Let's begin with the surface our nanobody covers, a patch of helices and loops on a sulfurtransferase from Thermodesulfobacteriota. It mixes aromatic and aliphatic side chains with a few polar and positively charged ones. Every structure and effect we discuss comes from a structure prediction model, and real binding may differ.

Here is the target: MISHYLELNGKRYLLSDNYQLLDLTSWDFQIRDYIARQLNLKLSDDHVKVIELIRRSYEQREKHPFVRVVTADMAREMGPEKGTMRYFYGLFPKGIHQAFQLAGLPMQGFCF

And here is the starting nanobody: EVQLVESGGGLVQAGGSLRLSCVASGINLEFMPMAWYRQPPGNERDWVATIFLDEIKYADSVKGRFTVSRDNAKNTLYLQMNSLEPEDTATYYCWDKDADIWGQGTLVTVSS

This is the structural model for those sequences.
């Protein structure tokens, strides 16, 4: 595994070579936005809301949420018209694992 | 809405080959953890293979005979089945793990 430090405004972040945050406790809006730039994803207000929903879900359940859990949360907090898989995949075209990376959640193994 | 549609099933003699397709809409298969499952008549669904990014895994019963591939331009997942045996007779399904969405299935019958 290859990793490196990145410094933003005096704070250091440990990243993998594919821009995965390796120390979850360091997550903040600075590293979120840096990762989004590396993934060529422009974050809207709705992106930020969903990322925060995902972080809260992980904190509560101590596991990565399924898409259906995220869309249920989106329906409650953003309205039923936005709480759909279509809207979720519109925000995150590379899927929920892209959203996890932006949310600073731990990497998942290849597991079914 | 997210949909998966399998096709390519049919009747084939033992030793023969078939290629199954799973066409997706509403998601980009390139970035999704996907699986093939099969359900023999009167039995439960059995795992066949998984693909996530560059990582592919197979059940022991199909290794060396079945190959999974993906055509990103067509948003289609394939299962190439060679050296078919009567015990491969089943309805074959593709599954999107993150969305928990199944296709309708395609029937493969392998005759002696």
């Amino acid at each position: 595994m290859i990793s490196h430090y990145l410094e933003l405004n005096g704070k250091r972040y440990l990243l993998s070579d594919n821009y995965q945050l390796l120390d979850l406790t360091s997550w903040d809006f600075q590293i979120r936005d840096y990762i989004a730039r590396q993934l060529n994803l422009k974050l809207s207000d709705d992106h930020v809301k969903v990322i925060e929903l995902i972080r809260r879900s992980y904190e509560q359940r101590e596991k990565h949420p399924f898409v259906r859990v995220v869309t249920a949360d989106m329906a409650r907090e953003m309205g039923p018209e936005k709480g759909t898989m279509r809207y979720f995949y519109g925000l995150f075209p590379k899927g929920i694992h892209q959203a996890f990376q932006l949310a600073g959640l731990p990497m998942q193994g290849f597991c079914f | 809405e997210v949909q998966l549609v399998e096709s390519g099933g049919g009747l084939v003699q033992a030793g023969g080959s078939l290629r199954l397709s799973c066409v997706a809409s509403g998601i980009n298969l390139e970035f999704m953890p996907m699986a093939w499952y099969r359900q023999p008549p009167g039995n439960e669904r059995d795992w066949v293979a998984t693909i996530f990014l560059d990582e592919i895994k197979y059940a022991d019963s199909v290794k060396g005979r079945f190959t999974v591939s993906r055509d990103n331009a067509k948003n289609t997942l394939y299962l190439q089945m060679n050296s078919l045996e009567p015990e491969d007779t089943a309805t074959y399904y593709c599954w999107d793990k993150d969305a928990d969405i199944w296709g309708q299935g395609t029937l493969v019958t392998v005759s002696s």

Numbering runs sequentially along each chain, without an antibody scheme. Substitutions are always in the binder, and each trial modifies the best design so far, which we call the parent.

At the outset, the binder's CDR1 lies against target Tyr89, Lys94 and His97, and CDR2 gathers around target Phe110. In CDR3, Asp98 hydrogen-bonds to target His97 and, backbone to backbone, to target Val67, while Asp100 forms a salt bridge with target Arg68.

## Trial 1: positions 52, 57 and 96

We start with p.Phe52Tyr and p.Lys57Arg in CDR2 and p.Asp96Asn in CDR3. Predicted binding is about the same. Tyr52 keeps target Phe110 but loses His97, Arg57 gives up the lysine's hydrogen bond to the Phe110 backbone, and Asn96 only grazes target Tyr89. These losses appear tolerable, but the parent stays.

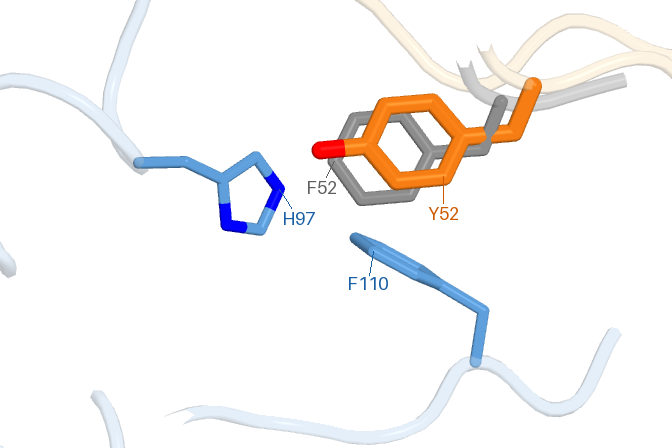
Here p.Phe52Tyr appears beside target His97 and Phe110, with the old side chain gray, the new one orange and the target's residues blue. These views use one predicted model apiece and draw its polar contacts as dashes; the description keeps to bonds found in a majority of the models.

## Trial 2: positions 33 and 98

With p.Pro33Tyr in CDR1 and p.Asp98His in CDR3, the variant is predicted to bind far worse. In the parent, Pro33 rests against target His97 and Phe112, and Asp98 hydrogen-bonds to that histidine. The variant cannot be placed reliably, and either larger ring might be responsible.

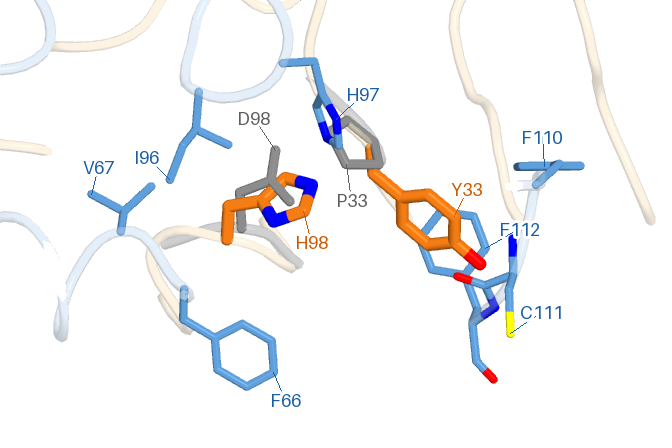
The variant with p.Asp98His and p.Pro33Tyr is overlaid on the parent's pose near target Val67, His97 and Phe112.

## Trial 3: positions 50 and 99

Next come p.Thr50Leu in CDR2 and p.Ala99Thr in CDR3, a pair predicted to bind better. Leu50 keeps target Phe110, though it loses Phe112. Thr99 retains the alanine's contact with target Met85 and also reaches Tyr89. A greasier 50 or a fuller 99 could suit these hydrophobic neighbors, and both enter the parent.

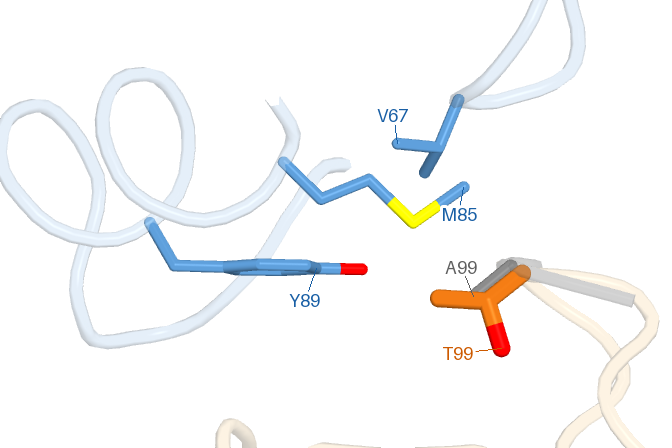
We see p.Ala99Thr with target Val67, Met85 and Tyr89.

## Trial 4: positions 28, 51 and 98

Combining p.Asn28Phe in CDR1, p.Ile51Phe in CDR2 and p.Asp98Arg in CDR3 gives far worse predicted binding. The parent's Asn28 and Ile51 merely brush target Pro93 and Phe110, respectively. A long cation may be a poor replacement for the aspartate beside target His97, but without a dependable pose that is conjecture.

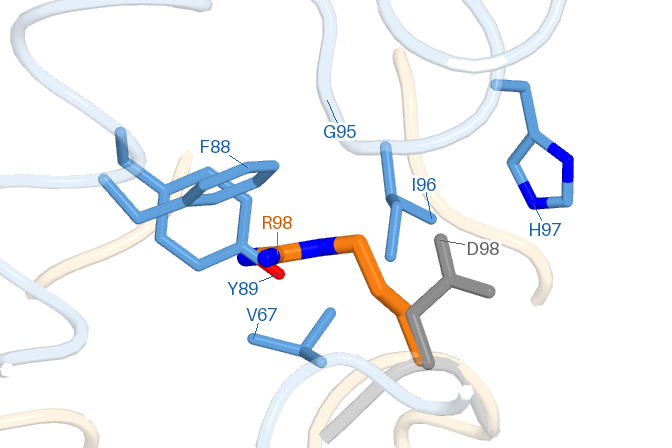
The variant's p.Asp98Arg is overlaid on the parent's pose by target Val67, Ile96 and His97.

## Trial 5: position 32

On its own, p.Met32Glu in CDR1 is predicted to bind better. Methionine simply leans on target Tyr89, whereas glutamate keeps that contact and adds a hydrogen bond. Tyrosine offers both a ring and a hydroxyl, so a long side chain with a polar tip plausibly satisfies both. Binder Thr99 also reaches target Val67, and Glu32 is carried forward.

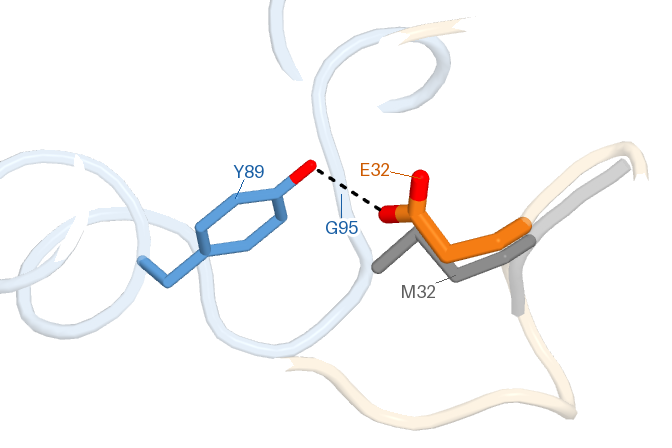
This view shows p.Met32Glu with target Tyr89 and Gly95.

## Trial 6: positions 31 and 33

Now take p.Phe31Tyr and p.Pro33Met, both in CDR1. The prediction is far worse binding. Position 31 still lies against target Lys94, and 33 still skims target His97, so the contacts don't explain the drop.

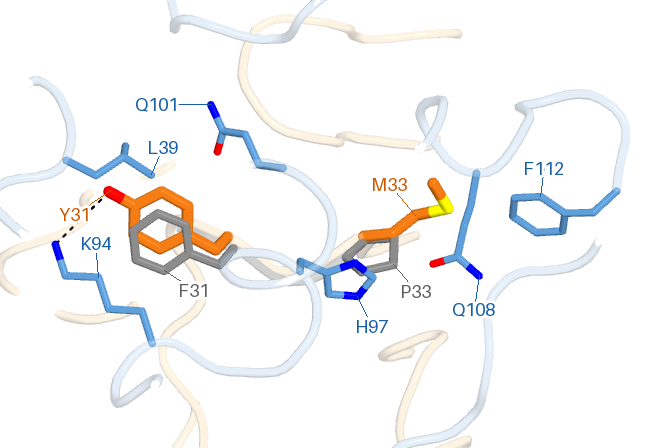
With the parent overlaid on the new pose, p.Phe31Tyr and p.Pro33Met appear near target Lys94 and His97.

## Trial 7: positions 31, 98 and 100

Here p.Phe31Tyr joins p.Asp98Ala and p.Asp100Trp in CDR3, and the design is predicted to bind far worse. Tyr31 stays against target Lys94. Ala98 keeps the backbone bond to target Val67 but loses Ile96 and His97, while Trp100 trades the salt bridge with target Arg68 for contact with Phe66. The lost polar pairings are plausible culprits.

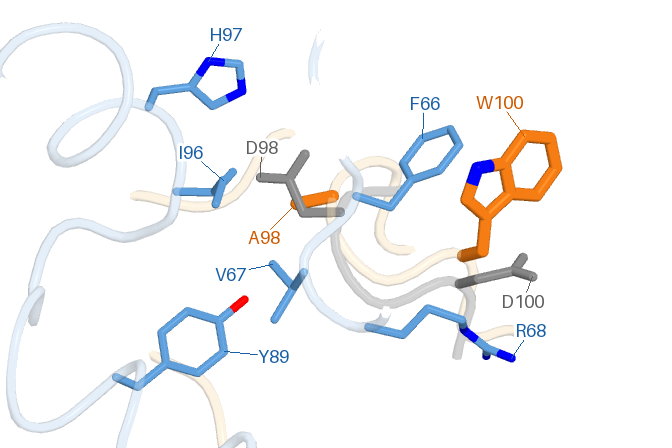
We see p.Asp98Ala and p.Asp100Trp among target Phe66, Val67, Arg68 and His97.

## Trial 8: positions 26, 31 and 98

For p.Gly26Tyr and p.Phe31Arg in CDR1, with p.Asp98Tyr in CDR3, expected binding is far worse. No trustworthy pose emerges. Bulk replaces a glycine at the fringe of target Tyr89, a positive charge replaces the ring beside target Lys94, and the carboxylate serving target His97 disappears. Any of these could hurt.

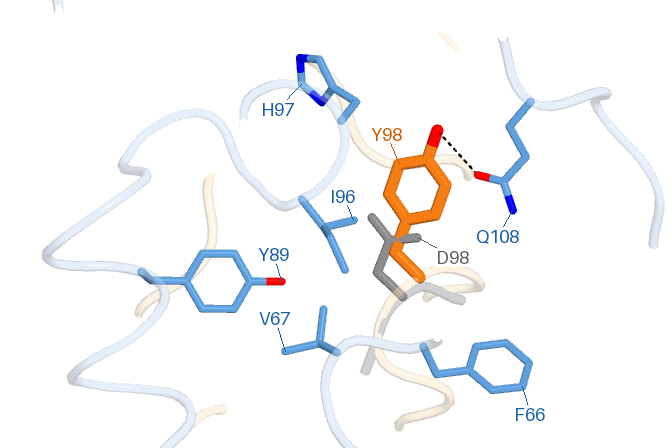
Here p.Asp98Tyr is drawn with target Val67, Ile96 and His97.

## Trial 9: positions 27, 31 and 52

A variant carrying p.Ile27Gly and p.Phe31Tyr in CDR1 and p.Phe52Leu in CDR2 is predicted to bind far worse. Glycine removes the side chain resting on target Tyr89, and leucine removes the ring against target His97 and Phe110. Lost hydrophobic contact may matter, though the variant's placement is too uncertain to tell.

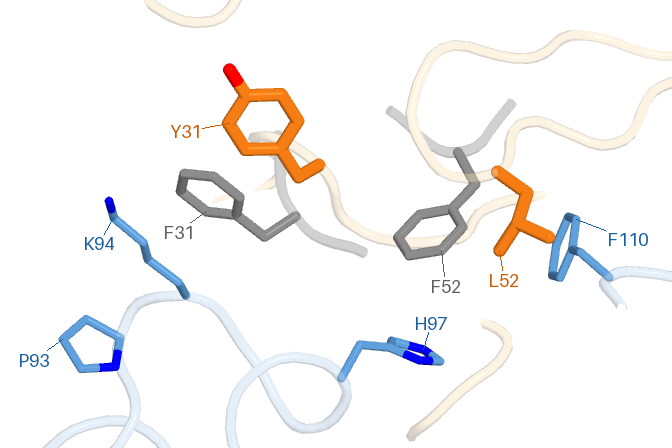
The variant with p.Phe31Tyr and p.Phe52Leu is overlaid on the parent's pose near target Lys94, His97 and Phe110.

## Trial 10: positions 32 and 99

What about p.Glu32Ala in CDR1 with p.Thr99Ser in CDR3? This design is predicted to bind worse. Ala32 lets go of target Tyr89, hydrogen bond included. Ser99, a methyl group smaller, keeps target Met85 but loses Val67 and Tyr89. Both side chains seem too short, so the parent stands.

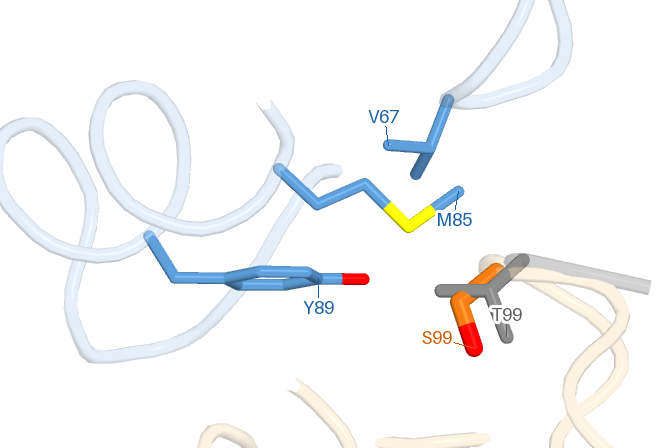
This close-up shows p.Thr99Ser with target Val67, Met85 and Tyr89.

## Trial 11: position 32

The single CDR1 substitution p.Glu32Ile is predicted to bind far worse. Isoleucine cannot offer the glutamate's hydrogen bond and makes no lasting contact with the target. Binder Thr99 also slips off target Tyr89. Since methionine does reach that tyrosine, the short, branched shape may matter along with the lost polarity.

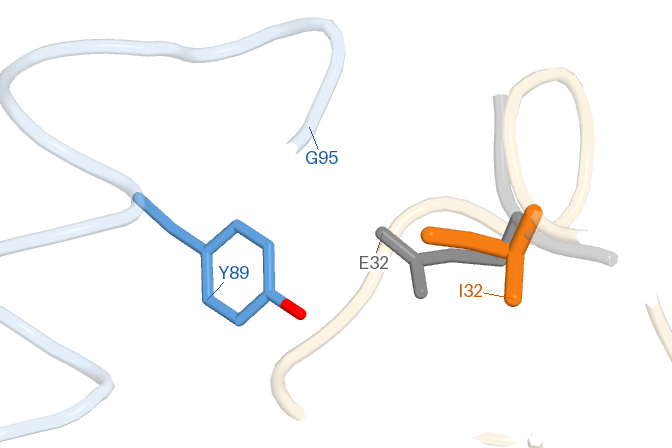
We see p.Glu32Ile beside target Tyr89 and Gly95.

## Trial 12: positions 52, 95 and 98

Together, p.Phe52Leu in CDR2 and p.Trp95Ser and p.Asp98Ser in CDR3 make predicted binding far worse. The parent's Phe52 and Asp98 both engage target His97, while Trp95 has no consistent target contact and might instead support the binder's fold. The model cannot settle on a pose, leaving the cause open.

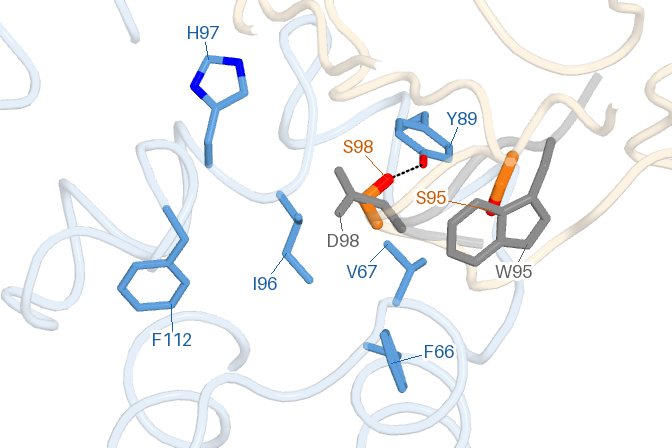
Here p.Asp98Ser and p.Trp95Ser appear with target Val67, Ile96, His97 and Phe112.

## Trial 13: positions 98 and 101

Within CDR3, p.Asp98Phe plus p.Ile101Arg is predicted to bind far worse. Phe98 keeps the backbone bond to target Val67 and touches target Ile96, His97 and Phe100, but the hydrogen bond to His97 is gone. Arg101 loses the isoleucine's light touch on target Met85, and binder Glu32 leaves target Tyr89. Extra ring contact apparently cannot make up for these losses.

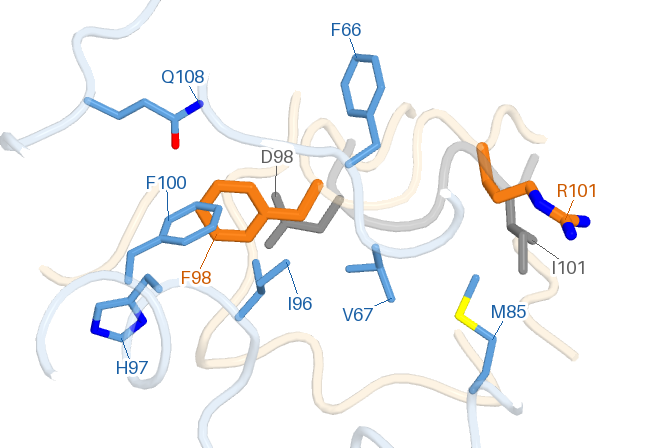
This view shows p.Asp98Phe and p.Ile101Arg with target Val67, Met85, His97 and Phe100.

## Trial 14: position 33

With p.Pro33Met alone in CDR1, the nanobody is predicted to bind far worse. The parent's proline only grazes target His97, yet the variant has no reliable pose. Proline restricts the backbone, so its contribution may be to shape the loop. This substitution could also account for trial 6.

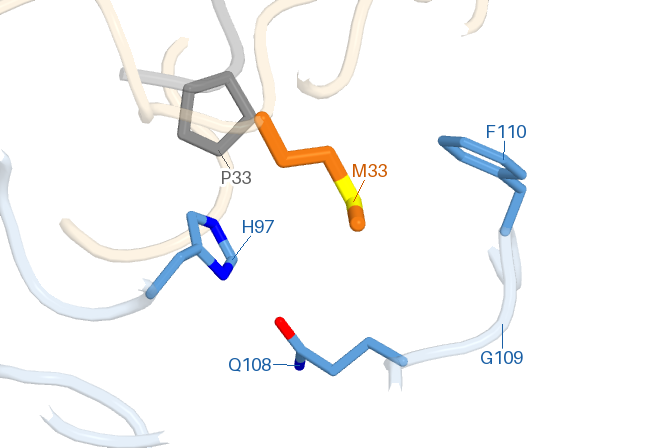
We see p.Pro33Met near target His97, Gln108 and Phe110.

## Trial 15: position 30

After p.Glu30Gln in CDR1, predicted binding is essentially unchanged. Neither side chain engages the target consistently, so the charge here seems to matter little. Binder Thr99 loses target Val67 without evident cost, and we keep the parent.

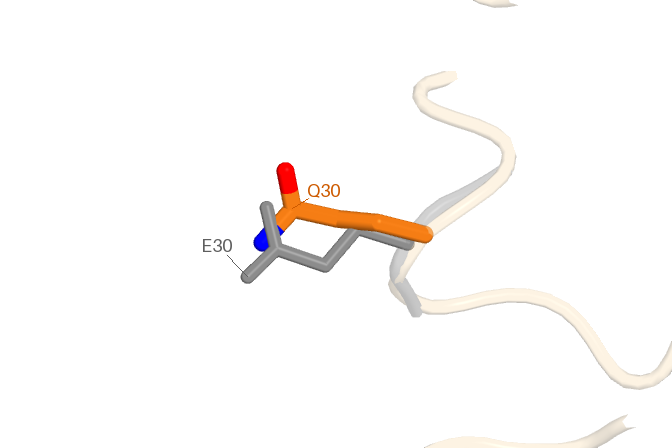
Here p.Glu30Gln is shown with no target residue close enough to draw.

## Trial 16: positions 32, 35 and 97

Introducing p.Glu32Gln and p.Ala35Val in CDR1 with p.Lys97Tyr in CDR3 yields a design predicted to bind far better. Gln32 preserves the contact and hydrogen bond with target Tyr89, suggesting that no charge is needed. Val35 reaches target Phe112, which alanine does not. Where Lys97 only brushes target Phe66 and Cys111, Tyr97 settles against Phe66 and Phe110, ring among rings. All three pass into the parent.

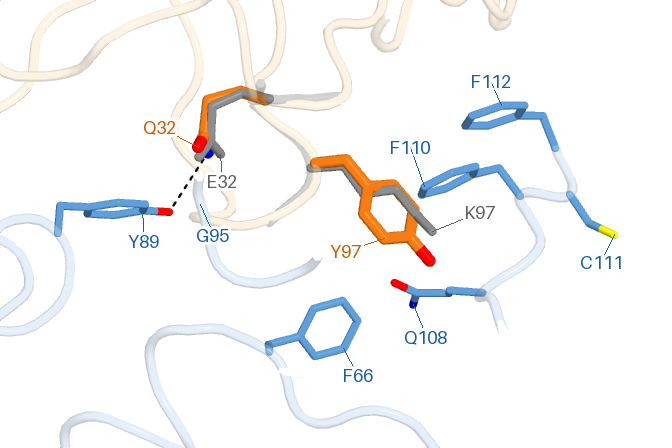
This close-up shows p.Lys97Tyr and p.Glu32Gln with target Phe66, Tyr89 and Phe110.

## Trial 17: position 97

The CDR3 reversion p.Tyr97Lys is predicted to bind far worse. Lysine touches target Phe112 in place of Phe66 and Phe110, and binder Asp98 loses its backbone bond to target Val67. This isolates the tyrosine's value: its ring probably suits the aromatic cluster and may steady the neighboring backbone. Tyr97 stays.

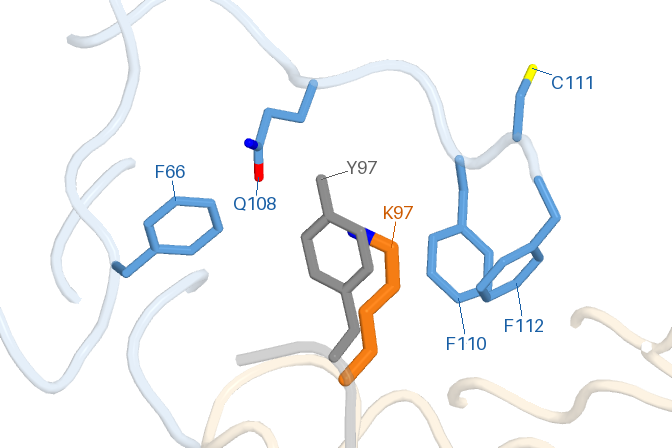
We see p.Tyr97Lys among target Phe66, Phe110 and Phe112.

## Trial 18: positions 55, 97 and 99

When p.Tyr97Lys comes with p.Glu55Lys in CDR2 and p.Thr99Ile in CDR3, predicted binding is far worse. Lys55 meets target Phe110 more fully than glutamate, and Ile99 adds target Val67 to Met85 and Tyr89. But Lys97 again gives up target Phe66 and Phe110, which may be explanation enough.

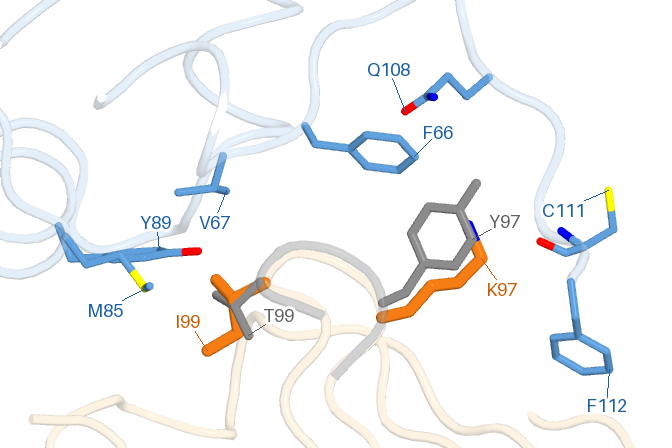
Here p.Thr99Ile and p.Tyr97Lys appear with target Phe66, Val67, Met85 and Tyr89.

## Trial 19: positions 33, 57 and 98

The combination of p.Pro33Val in CDR1, p.Lys57Arg in CDR2 and p.Asp98Ser in CDR3 is predicted to bind far worse. In the parent, these positions engage target His97, Phe110 and Val67, but the variant cannot be positioned with confidence. Arg57 is tolerated in trial 1, so suspicion falls more on 33 and 98.

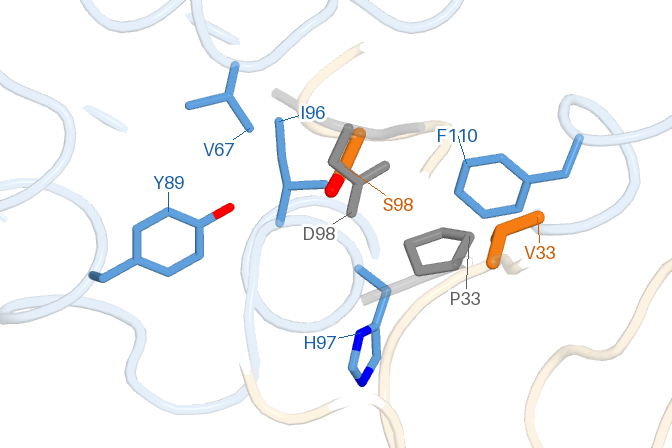
This view shows p.Asp98Ser and p.Pro33Val with target Val67, His97 and Phe110.

## What this surface asks for

The best design overall comes from trial 16, and carries p.Met32Gln, p.Ala35Val, p.Thr50Leu, p.Lys97Tyr and p.Ala99Thr relative to the start. It is predicted to bind far better than the starting nanobody, with a confidently modelled interface.

Its sequence is: EVQLVESGGGLVQAGGSLRLSCVASGINLEFQPMVWYRQPPGNERDWVALIFLDEIKYADSVKGRFTVSRDNAKNTLYLQMNSLEPEDTATYYCWDYDTDIWGQGTLVTVSS

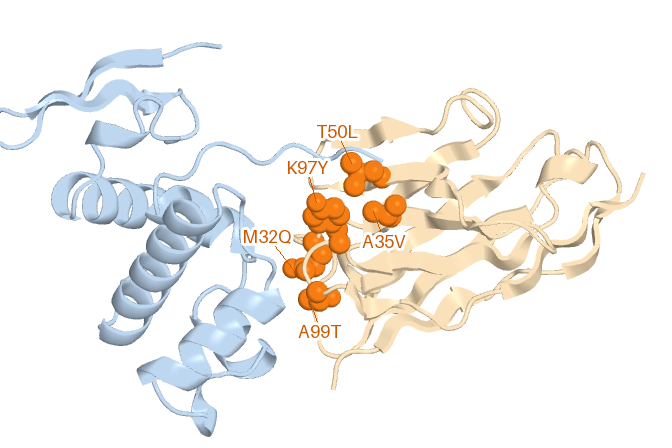
The whole final complex has the target in pale blue, the binder in pale orange and the side chains that differ from the start as orange spheres.

So what do the predictions favor? The clearest evidence supports tyrosine at binder 97 against target Phe66 and Phe110, proline at 33, and a long, polar-tipped glutamate or glutamine at 32 to hydrogen-bond with target Tyr89.

They also favor keeping binder Asp98, with its hydrogen bonds to target His97 and Val67. Every variant replacing it is predicted to bind far worse, although each carries other substitutions too.

Around this core, the favored binder sets Val35, Trp47, Leu50 and an aromatic 52 against the target's Phe110 and Phe112 patch, Phe31 against target Lys94, and Thr99 against target Met85 and Tyr89. None of these is tested alone.

The predictions argue against a short or branched hydrophobic side chain at binder 32, lysine at 97, and giving up the proline at 33 or the aspartate at 98. This surface appears to want hydrophobic cover for its rings, together with hydrogen-bond partners for its tyrosine and histidine.